# Substitutions in a minibinder against a Bacillota polyketide cyclase

Our target was a Bacillota protein of the polyketide cyclase / dehydrase and lipid transport family.

Target sequence: MATSTIQATFPCDIQKVWNMVTSLENISWRSDLCKIQVLTPTKFVEYTKEGYSTTFTITRTEPCQCWEFDMENNSIKGHWAGVFSYQNGKTTIIFTETVDAKKVLLKPFLKIYLKKQQLAYISDLKKALQN

Starting minibinder: SVKEELMEAVLAALRTMAKEIARMILKGAKKEDIKDGAEEQLNLVSYFQREGLLEAADARQFRSVFRKLRDAADGKEPERVAREVLALFAGQ

Every structure and every effect on binding here came from prediction, so take them as plausible estimates that nobody measured.

## Round 1: Q41F

Let's begin on the binder's second helix, with Q41F. The glutamine hydrogen-bonded to the backbone of target L105 and rested against target F109. The result was a predicted loss against the starting design, our baseline, and no reliable binding pose emerged. Phenylalanine cannot make that hydrogen bond, and its ring may also have been too bulky here.

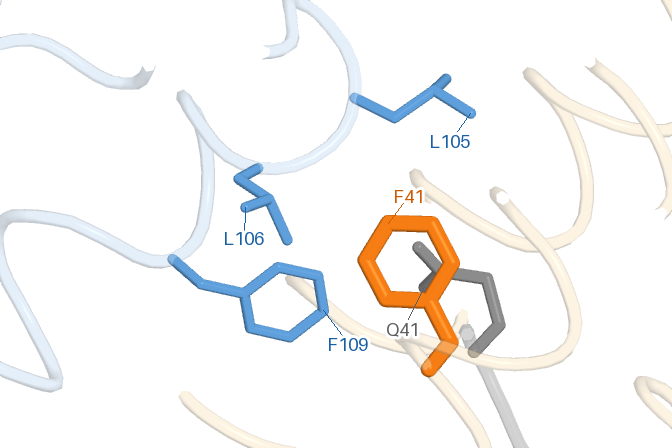
Binder Q41F beside target L105, L106 and F109, with the old side chain gray, the new one orange and target residues blue. Throughout, dashed lines are the polar contacts of just the one model drawn; a bond that most other predictions lack is treated as absent in the text.

## Round 2: Y47I

Further along that helix, Y47 only grazed the target's Y113 and K116. Y47I scored below the baseline, and its placement on the target became uncertain. So light a contact hardly explains that, though isoleucine, branched close to the backbone, may have been a poor stand-in for a flat ring.

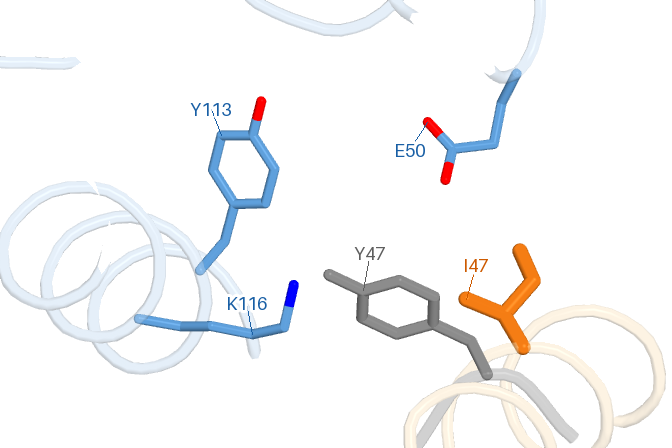
Binder Y47I near target E50, Y113 and K116.

## Round 3: A13W and E51D

Here two substitutions came together. In the binder's first helix, A13 sat against target P108 and F109; in the second, E51 formed a salt bridge with target K116, close to the like-charged target E50. The pair brought a predicted loss, with no dependable pose. Tryptophan might have crowded the interface, or the shorter aspartate might have fallen short of the lysine.

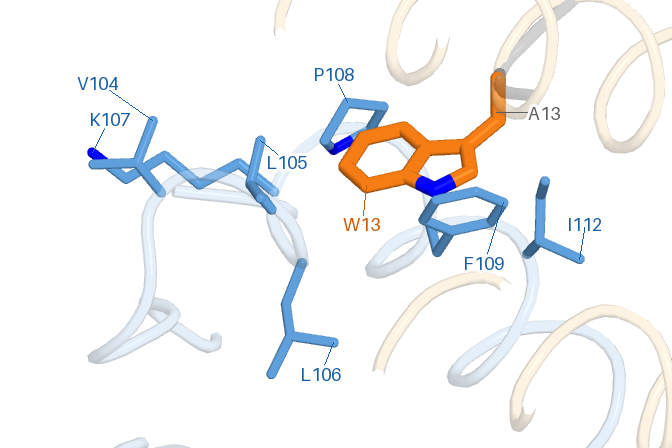
Binder A13W laid onto the earlier design's pose, near target P108, F109 and I112.

## Round 4: Q61R

Q61, on the binder's third helix, had no lasting contact with the target. Q61R scored level with the baseline and was not kept. The arginine found no steady partner either, which probably explains the indifference, although binder I21 did lose its contact with target L105.

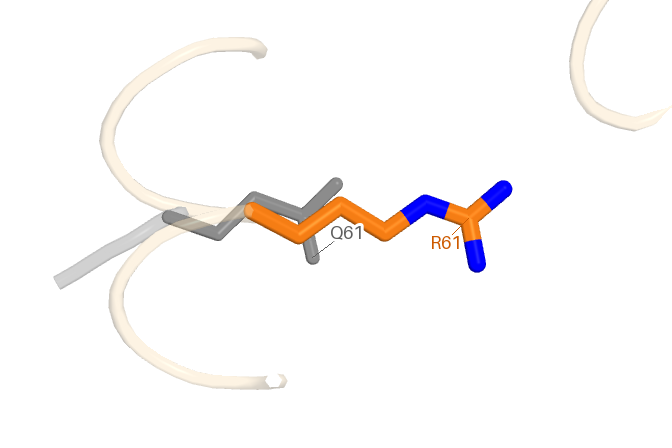
Binder Q61R, with no target residue close enough to be drawn.

## Round 5: A13W

Now take A13W alone, at the alanine that lay against target P108 and F109. It scored below the baseline, again without a trustworthy pose. So the tryptophan was enough to do damage, presumably because a snug space for a methyl group could not hold a double ring. That left the effect of E51D unknown.

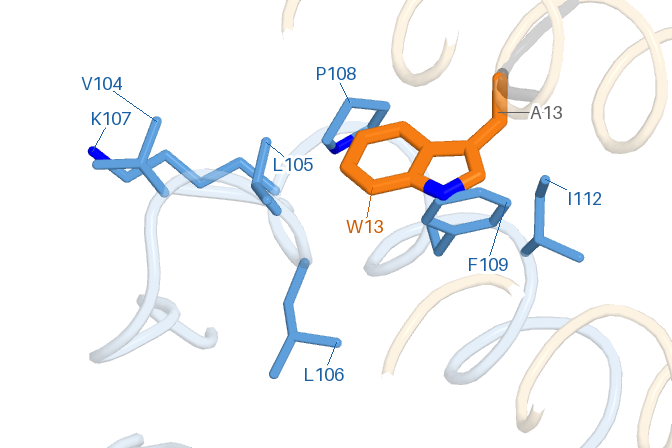
Binder A13W laid onto the earlier design's pose, near target L105, P108, F109 and I112.

## Round 6: Y47F

Y47F removed just the hydroxyl from the binder tyrosine that brushed target Y113 and K116. The prediction was essentially unchanged, and the baseline stood. The phenylalanine settled against Y113. Set that beside the isoleucine, and it seems the ring mattered while the hydroxyl was dispensable.

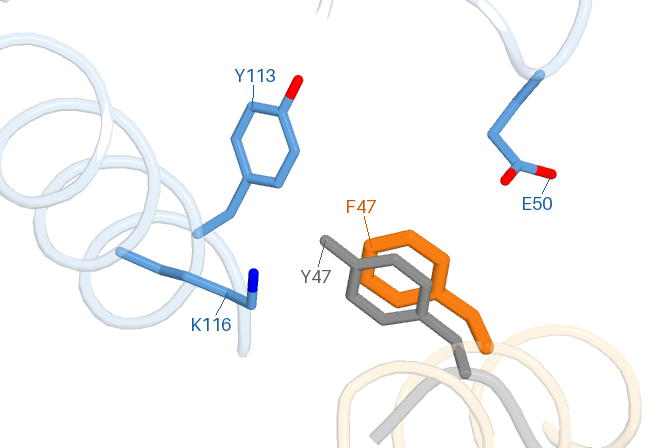
Binder Y47F near target E50, Y113 and K116.

## Round 7: E51Q

E51Q took the charge off the binder glutamate that paired with target K116 and lay near target E50. It came out about even, so E51 stayed. Glutamine still leaned on K116 and hydrogen-bonded to it, while binder R50 gained a salt bridge with target E50. Those contacts, and relief from the like charge, may have offset the lost ion pair.

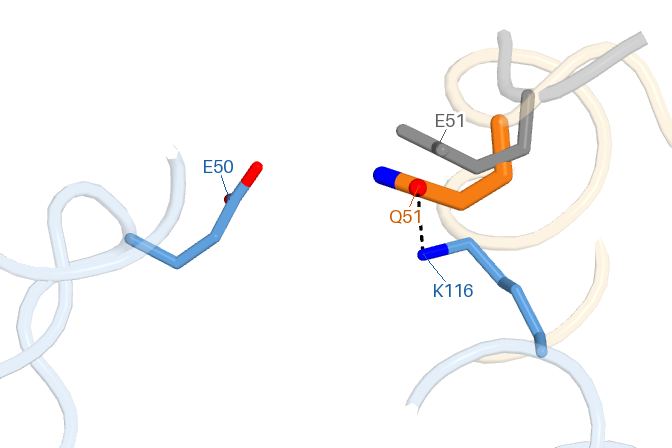
Binder E51Q with target E50 and K116.

## Round 8: E20G and F48L

In the first helix, E20 just reached target L105; in the second, F48 pressed on target F109. Together, E20G and F48L gave a predicted loss, and the complex could not be modelled with confidence. Glycine tends to loosen a helix, and leucine gave up an aromatic contact. Either could have been responsible.

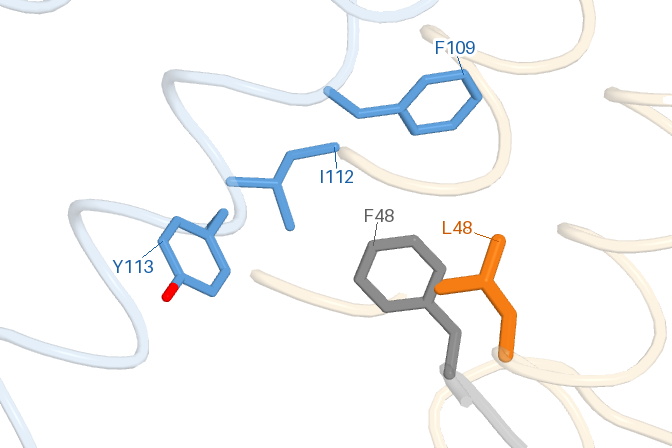
Binder F48L near target F109, I112 and Y113.

## Round 9: L6V and Y47L

Next came L6V, where the binder leucine lay against target I112 and K115, along with Y47L, at the tyrosine skimming target Y113 and K116. This variant scored below the baseline and had no convincing pose. Valine shortened the reach and leucine removed a ring, but we cannot divide the blame between them.

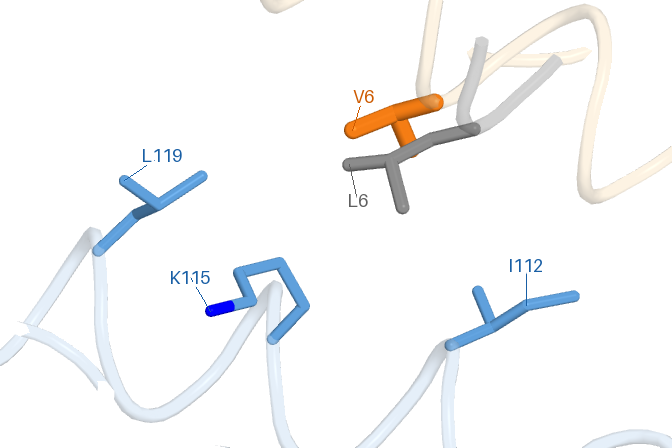
Binder L6V near target I112, K115 and L119.

## Round 10: E20Y

With E20Y we return to the binder glutamate at the fringe of target L105. This was a predicted gain, and it became the new baseline. The tyrosine lay across both V104 and L105 of the target. A broad ring probably covered those greasy side chains better than a charged carboxylate could.

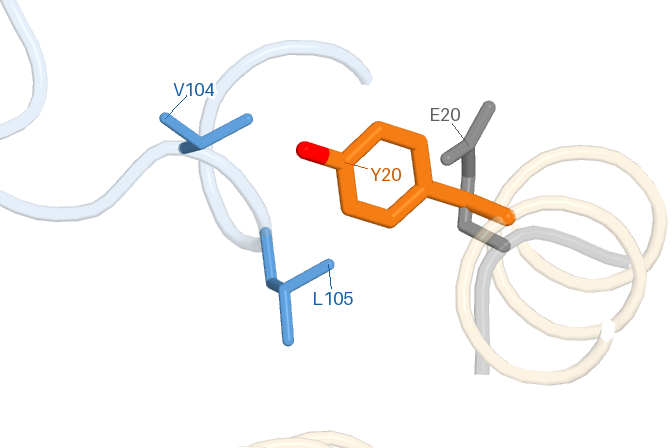
Binder E20Y with target V104 and L105.

## Round 11: F48Y and E51L

In this baseline, binder F48 touched target F109 and I112, and binder E51 kept its salt bridge to target K116. Combining F48Y with E51L produced a large predicted loss and left the pose unresolved. Perhaps the hydroxyl was unwelcome among hydrophobic residues, or perhaps the lysine missed its polar partner. Neither substitution was tried alone.

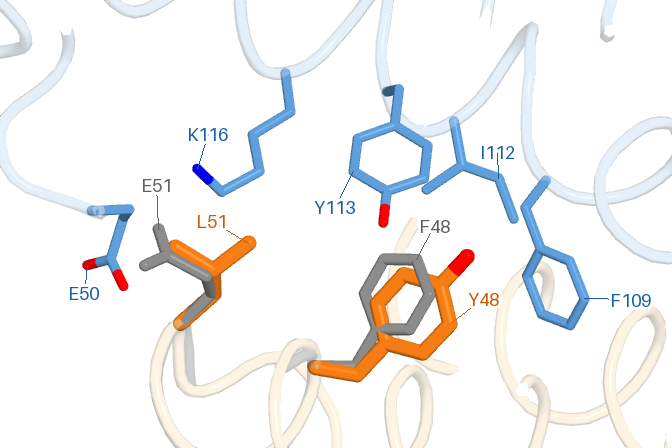
Binder F48Y and E51L laid onto the earlier design's pose, near target E50, F109, I112, Y113 and K116.

## Round 12: V2F

At the start of the binder's first helix, V2 made only glancing contact with target L119. V2F scored below the baseline. Yet the phenylalanine reached both K115 and L119 on the target, so the contacts do not explain the loss. Touching more of the target was no guarantee of a better design.

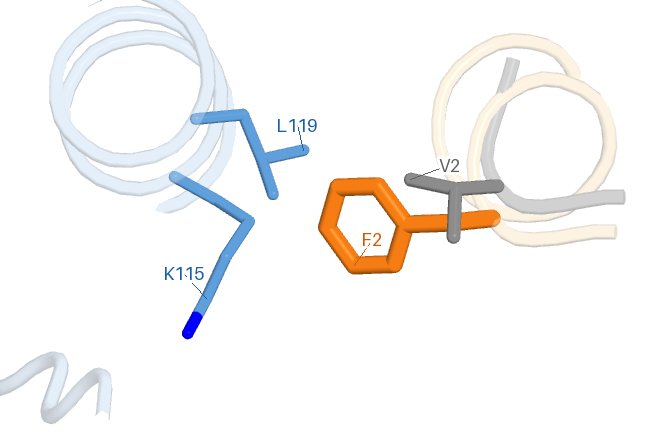
Binder V2F with target K115 and L119.

## Round 13: M17N

M17N put a small polar residue in place of a first-helix methionine that nestled against target L105, P108 and F109. The predicted gain was large, and N17 joined Y20 in the baseline.

The asparagine stayed against L105 and P108 and hydrogen-bonded to the L105 backbone. Binder T16 now met P108, while binder Q41 gave up both its own bond to that backbone and its contact with F109. The likely lesson is that even a hydrophobic patch has polar backbone atoms, and a short amide was well placed to satisfy them.

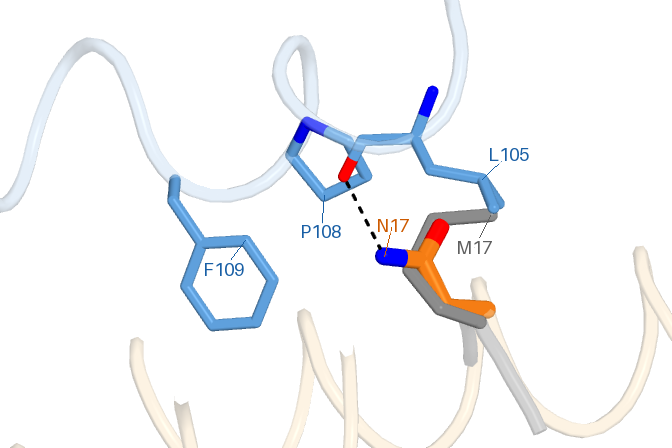
Binder M17N with target L105, P108 and F109.

## Round 14: L14F and L44R

Binder L14 and L44, on the first and second helices, both leaned on target F109. With L14F and L44R, the design scored above the baseline, and both were carried forward.

F14 kept the contact with F109. So did R44, which also hydrogen-bonded to the target's L105 backbone and to Y113. Arginine can lay its hydrocarbon stem against a ring while its tip finds polar partners. That is an appealing explanation, but the credit belongs to the pair.

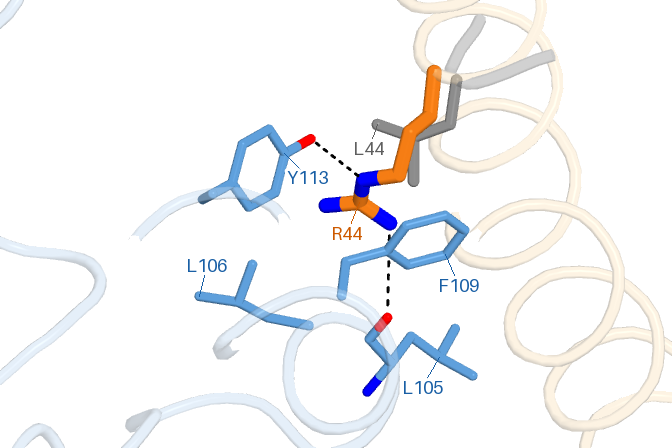
Binder L44R with target L105, L106, F109 and Y113.

## Round 15: A9E and G37A

A9, in the binder's first helix, rested on target I112, and G37, in the second, scarcely met target L105. A9E with G37A made no real difference to the prediction, and neither was retained. The glutamate still touched I112, and the alanine remained marginal. Apparently there was room for both, but no new partner.

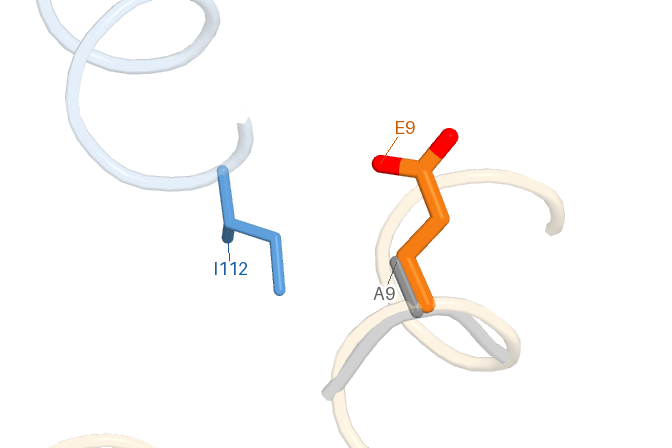
Binder A9E with target I112.

## Round 16: L6F and A13I

L6F and A13I enlarged two residues of the binder's first helix: the leucine on target I112 and K115, and the alanine on target P108 and F109. The design scored far below the baseline. Both new side chains kept those partners, and F6 added target K116. But binder V10 came away from I112, and T16 and N17 from P108, as though extra bulk had propped the helix off the surface.

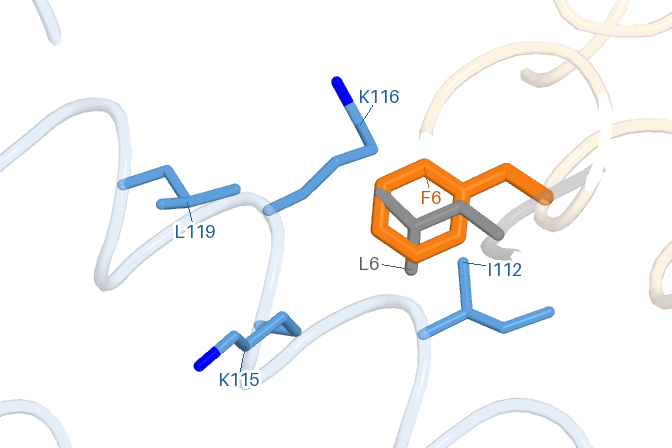
Binder L6F with target I112, K115, K116 and L119.

## Round 17: F48E

By now binder F48 lay against target F109, I112 and Y113. Replacing it with glutamate, F48E, meant a predicted loss. E48 held on to F109 alone; binder R44 lost its hydrogen bonds to the L105 backbone and Y113, and binder Y47 slipped off Y113. The ring had probably both filled a hydrophobic space and steadied its neighbors.

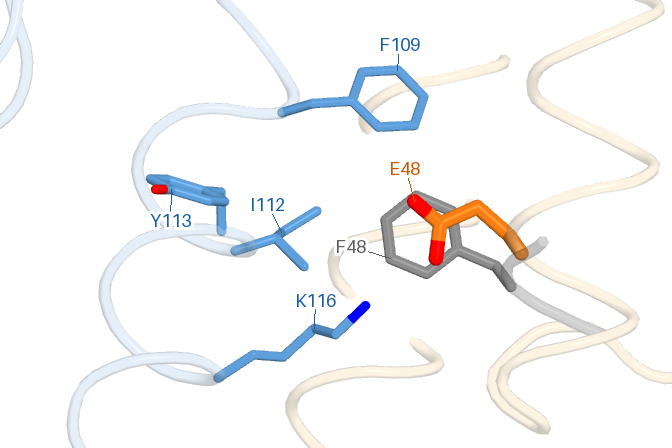
Binder F48E near target F109, I112, Y113 and K116.

## Round 18: A13R

A13R placed a long, charged side chain where the binder's alanine met target P108 and F109. A large predicted loss followed. The arginine kept both contacts and hydrogen-bonded to the P108 backbone, and binder E40 picked up target L106. But binder T16 and N17 left P108, and R44 lost its bond to the L105 backbone. As with tryptophan, size seems to have been the trouble.

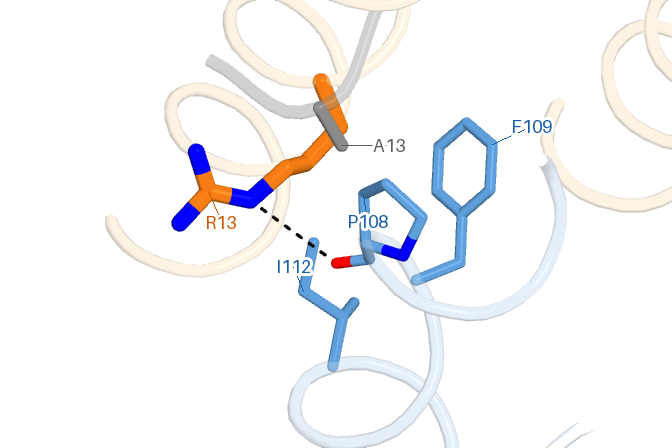
Binder A13R with target P108, F109 and I112.

## Round 19: L6F

Consider L6F by itself, at the binder leucine touching target I112 and K115. It scored on a par with the baseline and was not kept. The ring extended to target K116 and L119, while binder Y47 lost K116, perhaps an even trade. That points to A13I, alone or in combination with F6, as the source of the loss in round 16.

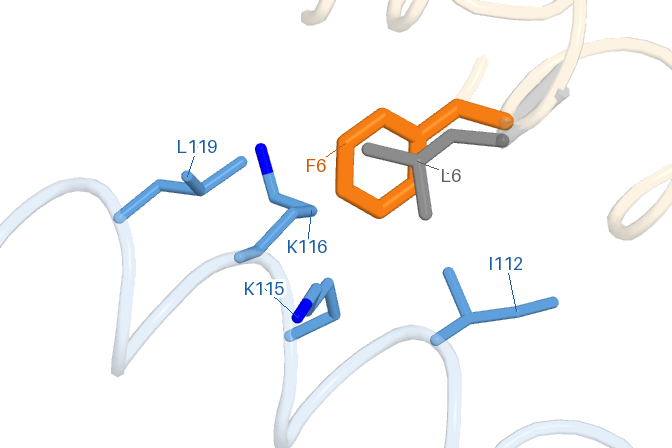
Binder L6F with target I112, K115, K116 and L119.

## The resulting design

The best design was the one from round 14, carrying L14F, M17N, E20Y and L44R. It scored far above the start, with a confidently predicted interface.

Final sequence: SVKEELMEAVLAAFRTNAKYIARMILKGAKKEDIKDGAEEQLNRVSYFQREGLLEAADARQFRSVFRKLRDAADGKEPERVAREVLALFAGQ

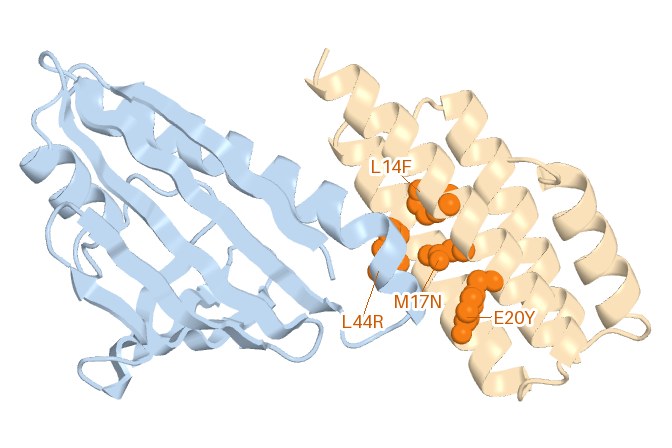
The whole final complex, with the target pale blue, the binder pale orange and side chains that differ from the start as orange spheres.

## What this target wants from a binder

The predictions favored two binder helices covering the target's largely hydrophobic helical surface from V104 to K116. Around target F109 and I112, that meant nonpolar side chains at binder positions 6, 9, 10 and 14, and phenylalanine at 48. Against target P108, it meant keeping alanine at 13. Aromatic rings were favored at the edges: tyrosine at 20 over target V104 and L105, and tyrosine or phenylalanine at 47 by target Y113.

The favored polar groups had specific partners. Asparagine at 17 bonded to the target's L105 backbone, as did arginine at 44, which also reached Y113, though it was only tried with F14. At 51, either glutamate or glutamine suited target K116.

The predictions argued against bulk at 13, phenylalanine at 2 or 41, isoleucine at 47 and glutamate at 48. Above all, they disfavored substitutions that enlarged one side chain while pulling its neighbors off the target.